Scientist: The target is a DUF4865 family protein from Luteimonas fraxinea.

Target sequence: MLVTHYAIPLADAQLAEIRERIRVIGPDFDVLPGLAAKLFLLASDTPCYALYYLWRTPDALHDFLDGPRFAALCERFGRPELTHYLTRAPVLPFVPGQRLDIAPSTGTPIAGDVLLDDLRLGGRTTLRSAAHGRFEVVYVAGSHNLPATLS

Starting minibinder sequence: MAYSDEEALEIFETILEHLEDFIERLKENDLSDEELEFLEDQKEDFEVYLERRLRRRRKRRKR

Predicted complex (target, then binder):
């Protein structure tokens, strides 16, 4: 699947505001057409708002890029530099409250790792759950958040 | 400040160029057939998408 990432540097004073933004807008991405999952991440050390999108199709990313959700982000923060990856992961197996270590891949992958092949640089990045990881998982959007259909 | 349709297509043209370069470098490093097949399948999906969008754009210009 295609992955899109960007990160937005924050001032310390913005962390609470961005956390509230994630709470308000995050659920809207549970139903975004062609989006398999979206990670909403915050780091508080060097403050940063980071996003990872898992796209089912190229059309889904195209429609997002020229759509109102990305327009709203760009109006607020300017156009971020986008990074694109490929992954074999069918889901992003993380939950709110976990912390992630995100780094160039080293050694053998472990269970639960998400491996991202950097299309521009040719390297690999690992997303890994780690108790002292820099990034907090604030929300994970996707159809797993939607009510099951009653029979 | 969203991307226009043309800017989105340019992003995908860049993605496809990088994927082609990535595949070429991996072939030089004796990559497994399974990894190469996965990447070639992704490349084909992107090419089909791009061809379809560019065909639609040409039709709109002719109107």

Colleague: All structures and effects here come from comparing computed models of the interface, not from measurements.

Scientist: What do Ala8Ile and His18Asp do in the binder's first helix?

Colleague: The mutant scores above the start and becomes the current lead, the base for further substitutions. Ile8 keeps alanine's contacts with target His62 and Leu65 and also reaches Asp66. Asp18 stays against target Leu119 and Arg120, adding a salt bridge to the arginine. Either fuller packing or charge pairing could help.

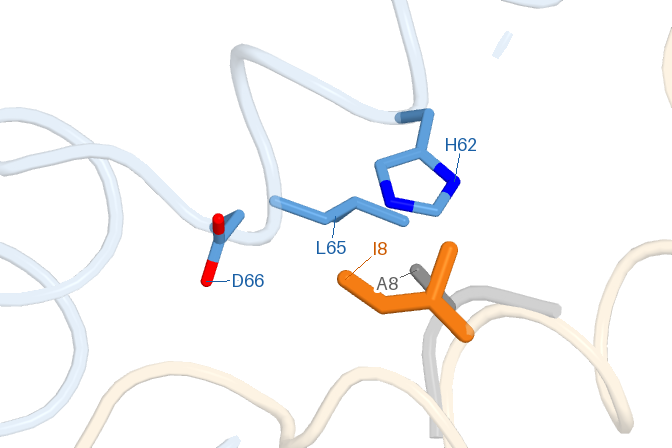
Ala8Ile beside target His62, Leu65 and Asp66, with the old side chain gray, the new one orange and target residues blue. The close-ups each come from a single predicted structure, whose polar contacts are dashed; only those that persist from model to model count as bonds in the text.

Scientist: And Glu7Trp with Phe12Arg?

Colleague: The calculation strongly disfavors them. Glu7 pairs with target Arg79, and Phe12 rests on target Pro58, Leu61 and His62. Neither replacement can be placed reliably, so blaming a lost salt bridge or a charge on a largely nonpolar patch is only inference.

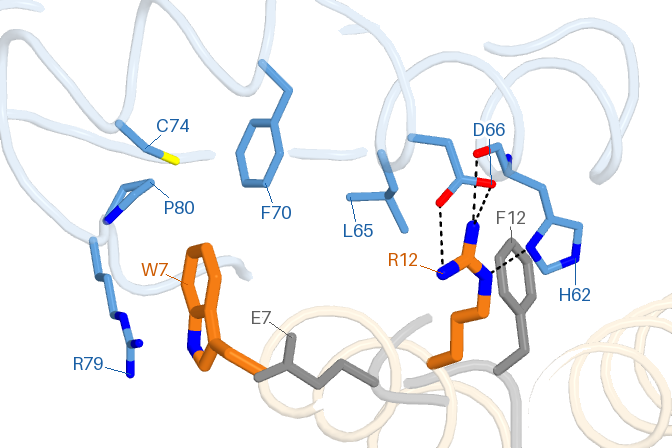
Phe12Arg and Glu7Trp with target residues including His62, Leu65, Phe70 and Arg79.

Scientist: How about Asp21Arg and Glu35Asp?

Colleague: This pair is favored and joins the current lead. Binder position 21 makes no consistent target contact either way. In the second helix, Glu35 only grazes target Arg88, whereas the shorter Asp35 forms salt bridges with Arg88 and Arg124. That may help, though the substitutions are not separated.

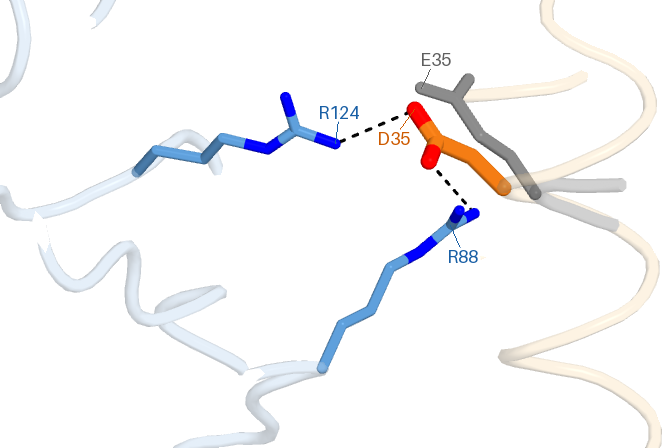
Glu35Asp with target Arg88 and Arg124.

Scientist: What happens with Ala2Leu and Arg53Leu?

Colleague: The mutant scores far below the current lead. In the binder's opening loop, Leu2 keeps the backbone hydrogen bond to target Arg79 and adds contact with Ala71. Leu53, however, gives up arginine's salt bridges to target Asp59 and Asp63 and most of its contact with His62. Leucine probably suits that acidic patch poorly.

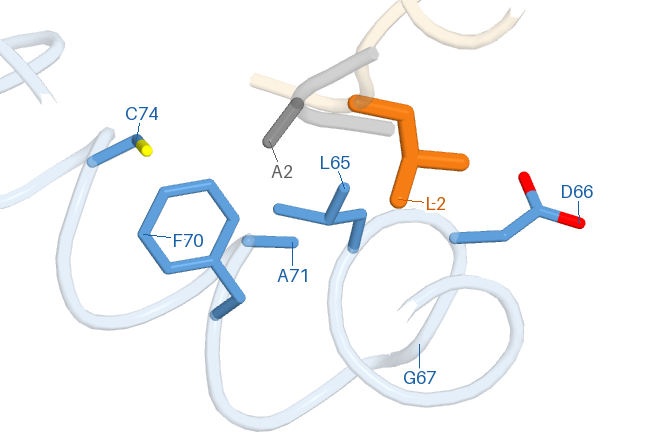
Ala2Leu near target Asp66, Phe70 and Ala71.

Scientist: And Asp18Asn with Arg53Ser?

Colleague: They are expected to reduce affinity. Asn18 keeps contact with target Leu119 but loses Arg120, and the short Ser53 retains none of arginine's contacts. Either loss could matter.

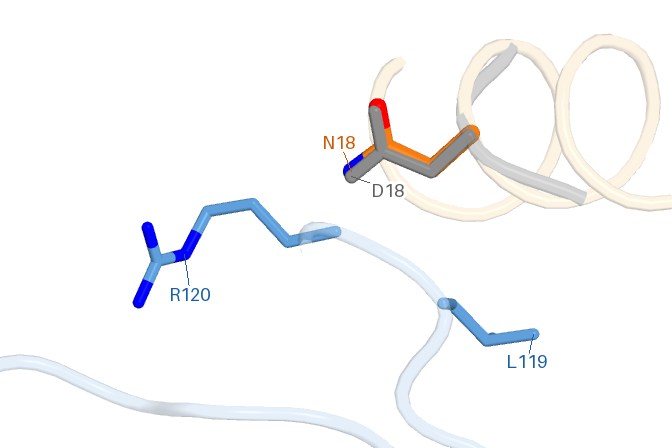
Asp18Asn beside target Leu119 and Arg120.

Scientist: How do Leu39Tyr and Arg52His fare?

Colleague: They score about level with the current lead, which stays. Leu39 only brushes target Leu86 and Asp117; tyrosine settles against them and hydrogen-bonds to Asp117. His52 loses arginine's salt bridge to target Asp59. Gain and loss may cancel, or both may be small.

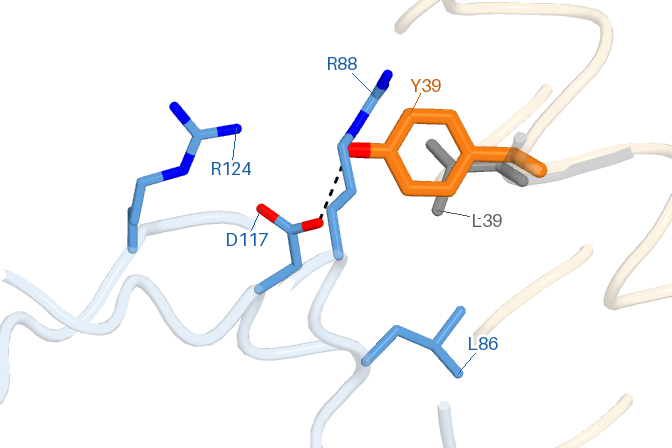
Leu39Tyr among target Leu86, Arg88, Asp117 and Arg124.

Scientist: What about Phe22Trp and Arg53His?

Colleague: The calculation disfavors this mutant. Phe22 lies across target Asp117, Asp118, Leu119 and Gly122, but the bulkier tryptophan keeps only Asp117. His53 still meets target His62, yet offers just a hydrogen bond to Asp59 in place of arginine's salt bridges.

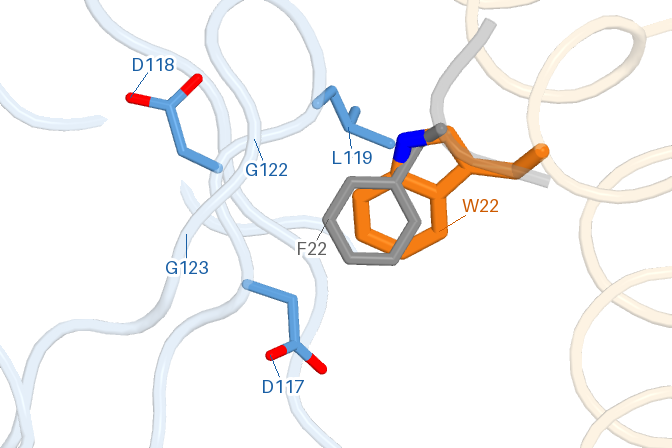
Phe22Trp with target Asp117, Asp118, Leu119 and Gly122.

Scientist: And Asp35Glu with Asp45Met?

Colleague: Predicted affinity is essentially unchanged, so neither is kept. Glu35 trades the salt bridges to target Arg88 and Arg124 for a backbone hydrogen bond with Arg88. Met45 rests on target Pro58, which aspartate hardly reaches, and this may compensate.

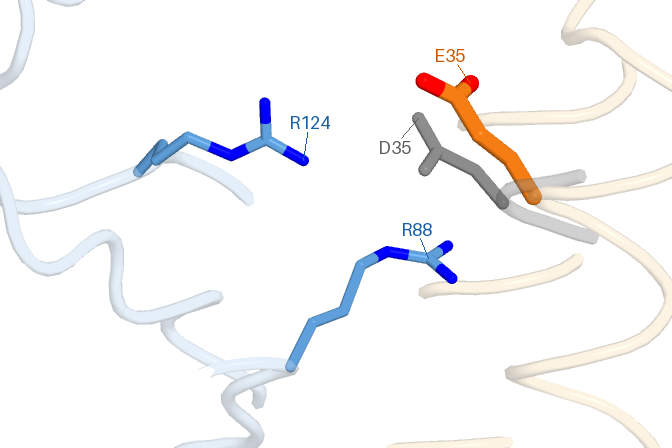
Asp35Glu beside target Arg88 and Arg124.

Scientist: What comes of Ile8Thr and Asp45Phe?

Colleague: Together they score below the current lead. The smaller, polar Thr8 keeps target His62 and Leu65 but loses Asp66, and binder Phe38 loses target Leu86. These losses may outweigh Phe45's new packing against target Thr57 and Pro58.

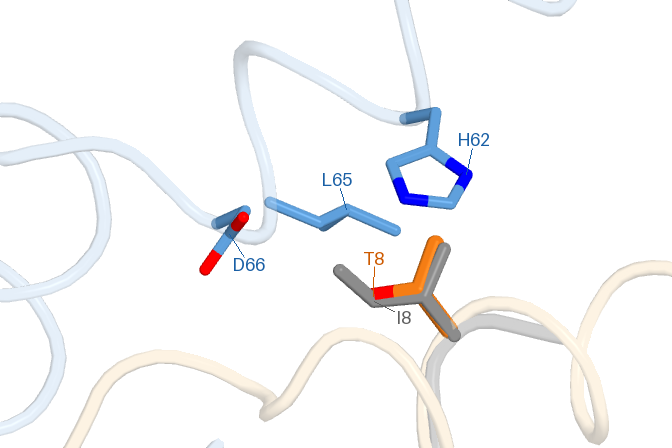
Ile8Thr with target His62, Leu65 and Asp66.

Scientist: How about Met1Phe and Gln42Gly?

Colleague: A large drop in affinity is expected. Binder position 1 only skims the target with either residue. Gly42 removes glutamine's contact with target Leu86, which binder Leu19 also loses. Glycine's flexibility may additionally weaken the second helix.

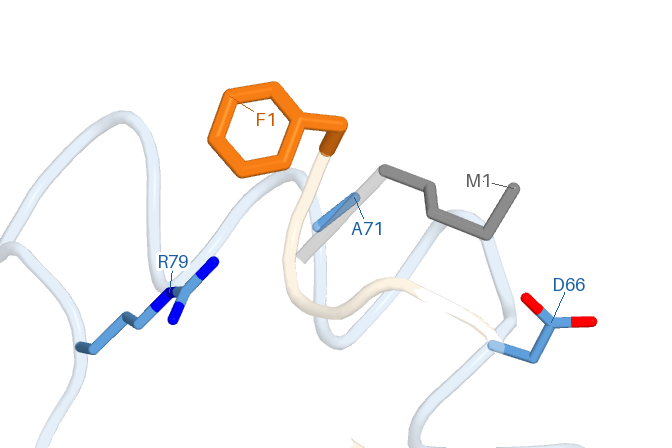
Met1Phe near target Asp66, Ala71 and Arg79.

Scientist: And Glu7Asp with Leu9Glu?

Colleague: They are strongly disfavored by the calculation. Asp7 preserves the salt bridge to target Arg79, and Glu9 loses only a glancing contact with target His62. Elsewhere, binder Phe12 and Leu19 lose target Leu2 and Leu86, respectively, but the contacts do not clearly explain so large a drop.

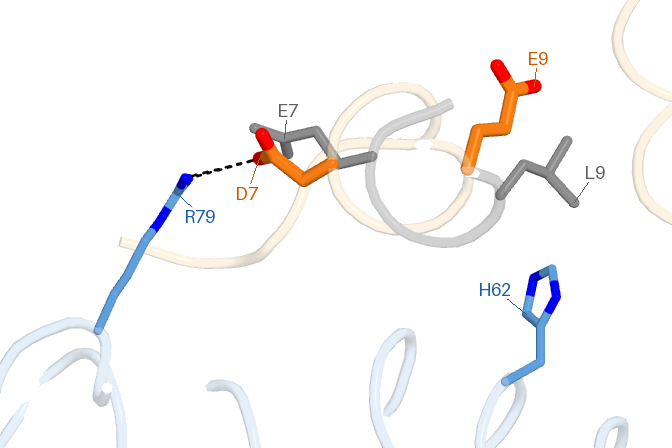
Glu7Asp and Leu9Glu with target His62 and Arg79.

Scientist: What do Phe38Ile and Arg52Lys do?

Colleague: This mutant scores far below the current lead. Phe38 covers target Leu86, Thr87 and Arg88, while isoleucine makes no lasting contact. Lys52 keeps the positive charge but loses the bridge to target Asp59. His52 loses it too without an overall penalty, which hints at the missing ring as the cause, without isolating it.

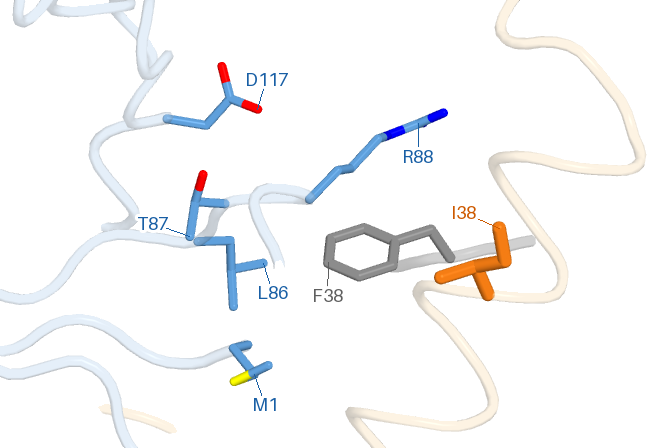
Phe38Ile beside target Leu86, Thr87 and Arg88.

Scientist: And Tyr49Trp with Arg52Leu?

Colleague: These are expected to reduce affinity. Trp49 keeps tyrosine's contacts with target Pro58, Asp59 and His62, but its hydrogen bond goes to Asp59 instead of His62. The uncharged Leu52 cannot pair with target Asp59. Either change may contribute.

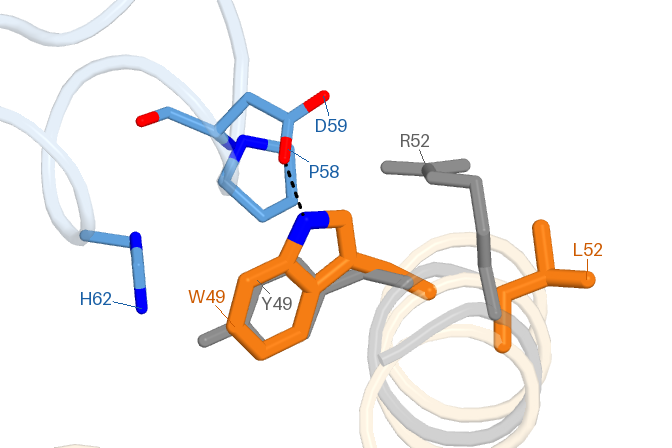
Tyr49Trp and Arg52Leu with target Pro58, Asp59 and His62.

Scientist: How do Asp18Glu and Gln42Met fare?

Colleague: The calculation strongly disfavors them. Glu18 keeps target Leu119 and Arg120, and Met42 keeps target Leu86 while adding target Met1. Contacts elsewhere are both gained and lost, leaving no clear explanation.

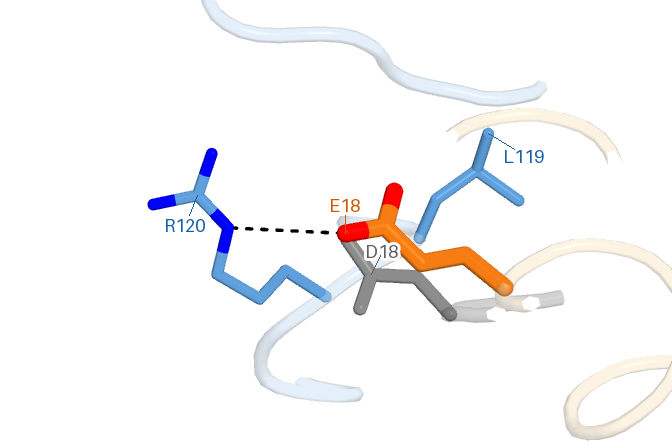
Asp18Glu beside target Leu119 and Arg120.

Scientist: What about Gln42Trp and Asp45Ile?

Colleague: The mutant scores above the current lead and replaces it. Where glutamine meets only target Leu86, Trp42 spans target Met1, Leu2, Pro58 and Leu86. Ile45 also sits against Pro58, which aspartate only grazes. Together they plausibly cover this hydrophobic patch better than the polar originals.

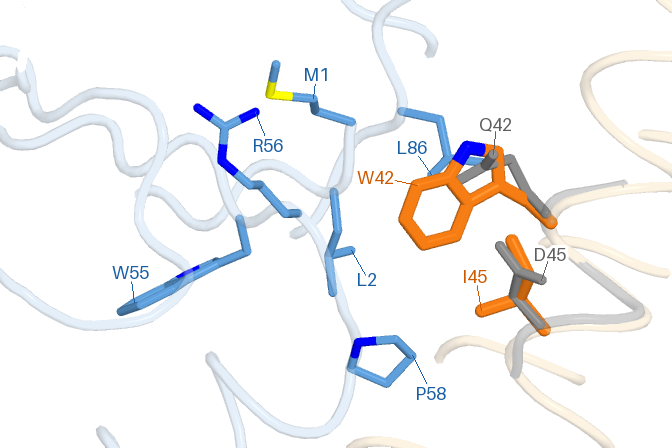
Gln42Trp and Asp45Ile with target Met1, Leu2, Pro58 and Leu86.

Scientist: And Phe12His with Asp35Glu?

Colleague: They are expected to reduce affinity sharply. The more polar His12 keeps target His62 and gains Leu65, but leaves Pro58 and Leu61. Glu35 loses the salt bridges to target Arg88 and Arg124. Since Asp35Glu is tolerated alongside Asp45Met, His12 is the likelier cause, though the backgrounds differ.

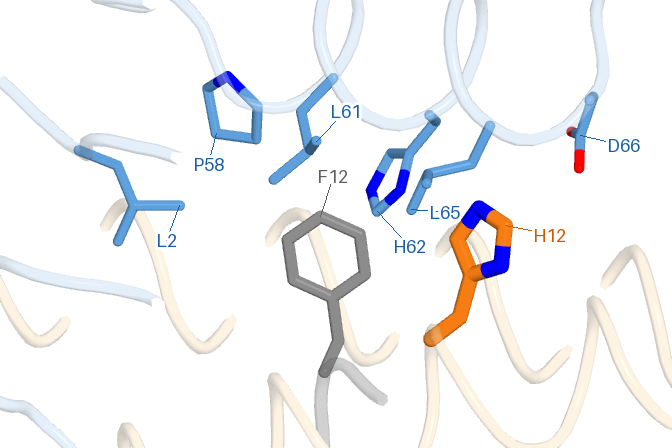
Phe12His among target Pro58, Leu61, His62 and Leu65.

Scientist: What happens with Phe12Ile and Trp42Asn?

Colleague: The pair scores far below the current lead. Ile12 holds only target His62, losing Pro58 and Leu61, and Asn42 holds only target Leu86. The smaller side chains probably leave nonpolar surface uncovered.

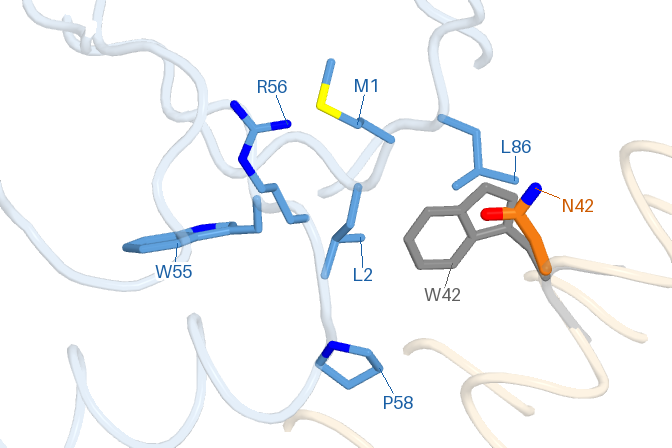
Trp42Asn with target Met1, Leu2, Pro58 and Leu86.

Scientist: Which design is best overall?

Colleague: The current lead, carrying Ala8Ile, His18Asp, Asp21Arg, Glu35Asp, Gln42Trp and Asp45Ile. It scores far above the start, and its interface is predicted with confidence.

Final sequence: MAYSDEEILEIFETILEDLERFIERLKENDLSDEDLEFLEDWKEIFEVYLERRLRRRRKRRKR

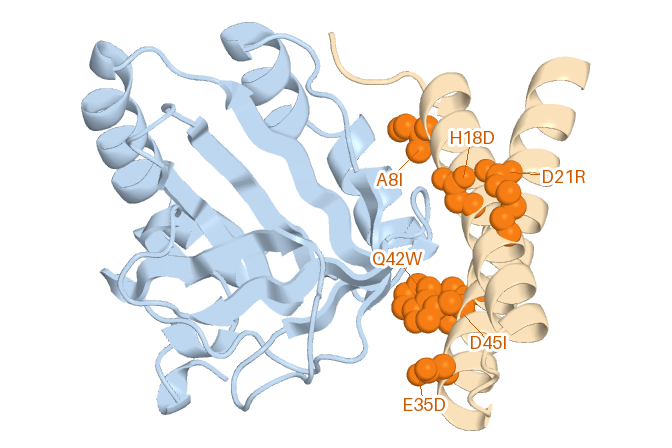
The final complex, with the target pale blue, the binder pale orange and side chains that differ from the start as orange spheres.

Scientist: So what does this target want from a binder?

Colleague: The predictions favor a broad nonpolar face. That means binder Phe12 on target Pro58, Leu61 and His62; binder Trp42, Ile45 and Phe46 over the patch formed by target Leu2, Pro58 and Leu86; and binder Ile8 by target Leu65. The favored designs also keep the rings of binder Phe22, Phe38 and Tyr49, near target Leu119, Arg88 and His62, respectively.

Around that face, they favor complementary charges: binder Glu7 with target Arg79, Asp18 near target Arg120, Asp35 with target Arg88 and Arg124, and Arg53 with target Asp59 and Asp63. Binder Arg52 also pairs with target Asp59, though one mutant tolerates its loss.

They argue against replacing binder Phe12 or Arg53, shrinking the side chains at 38 and 42, or assuming that a similar residue will fit equally well. Because the substitutions come in pairs, each single-position preference remains an inference.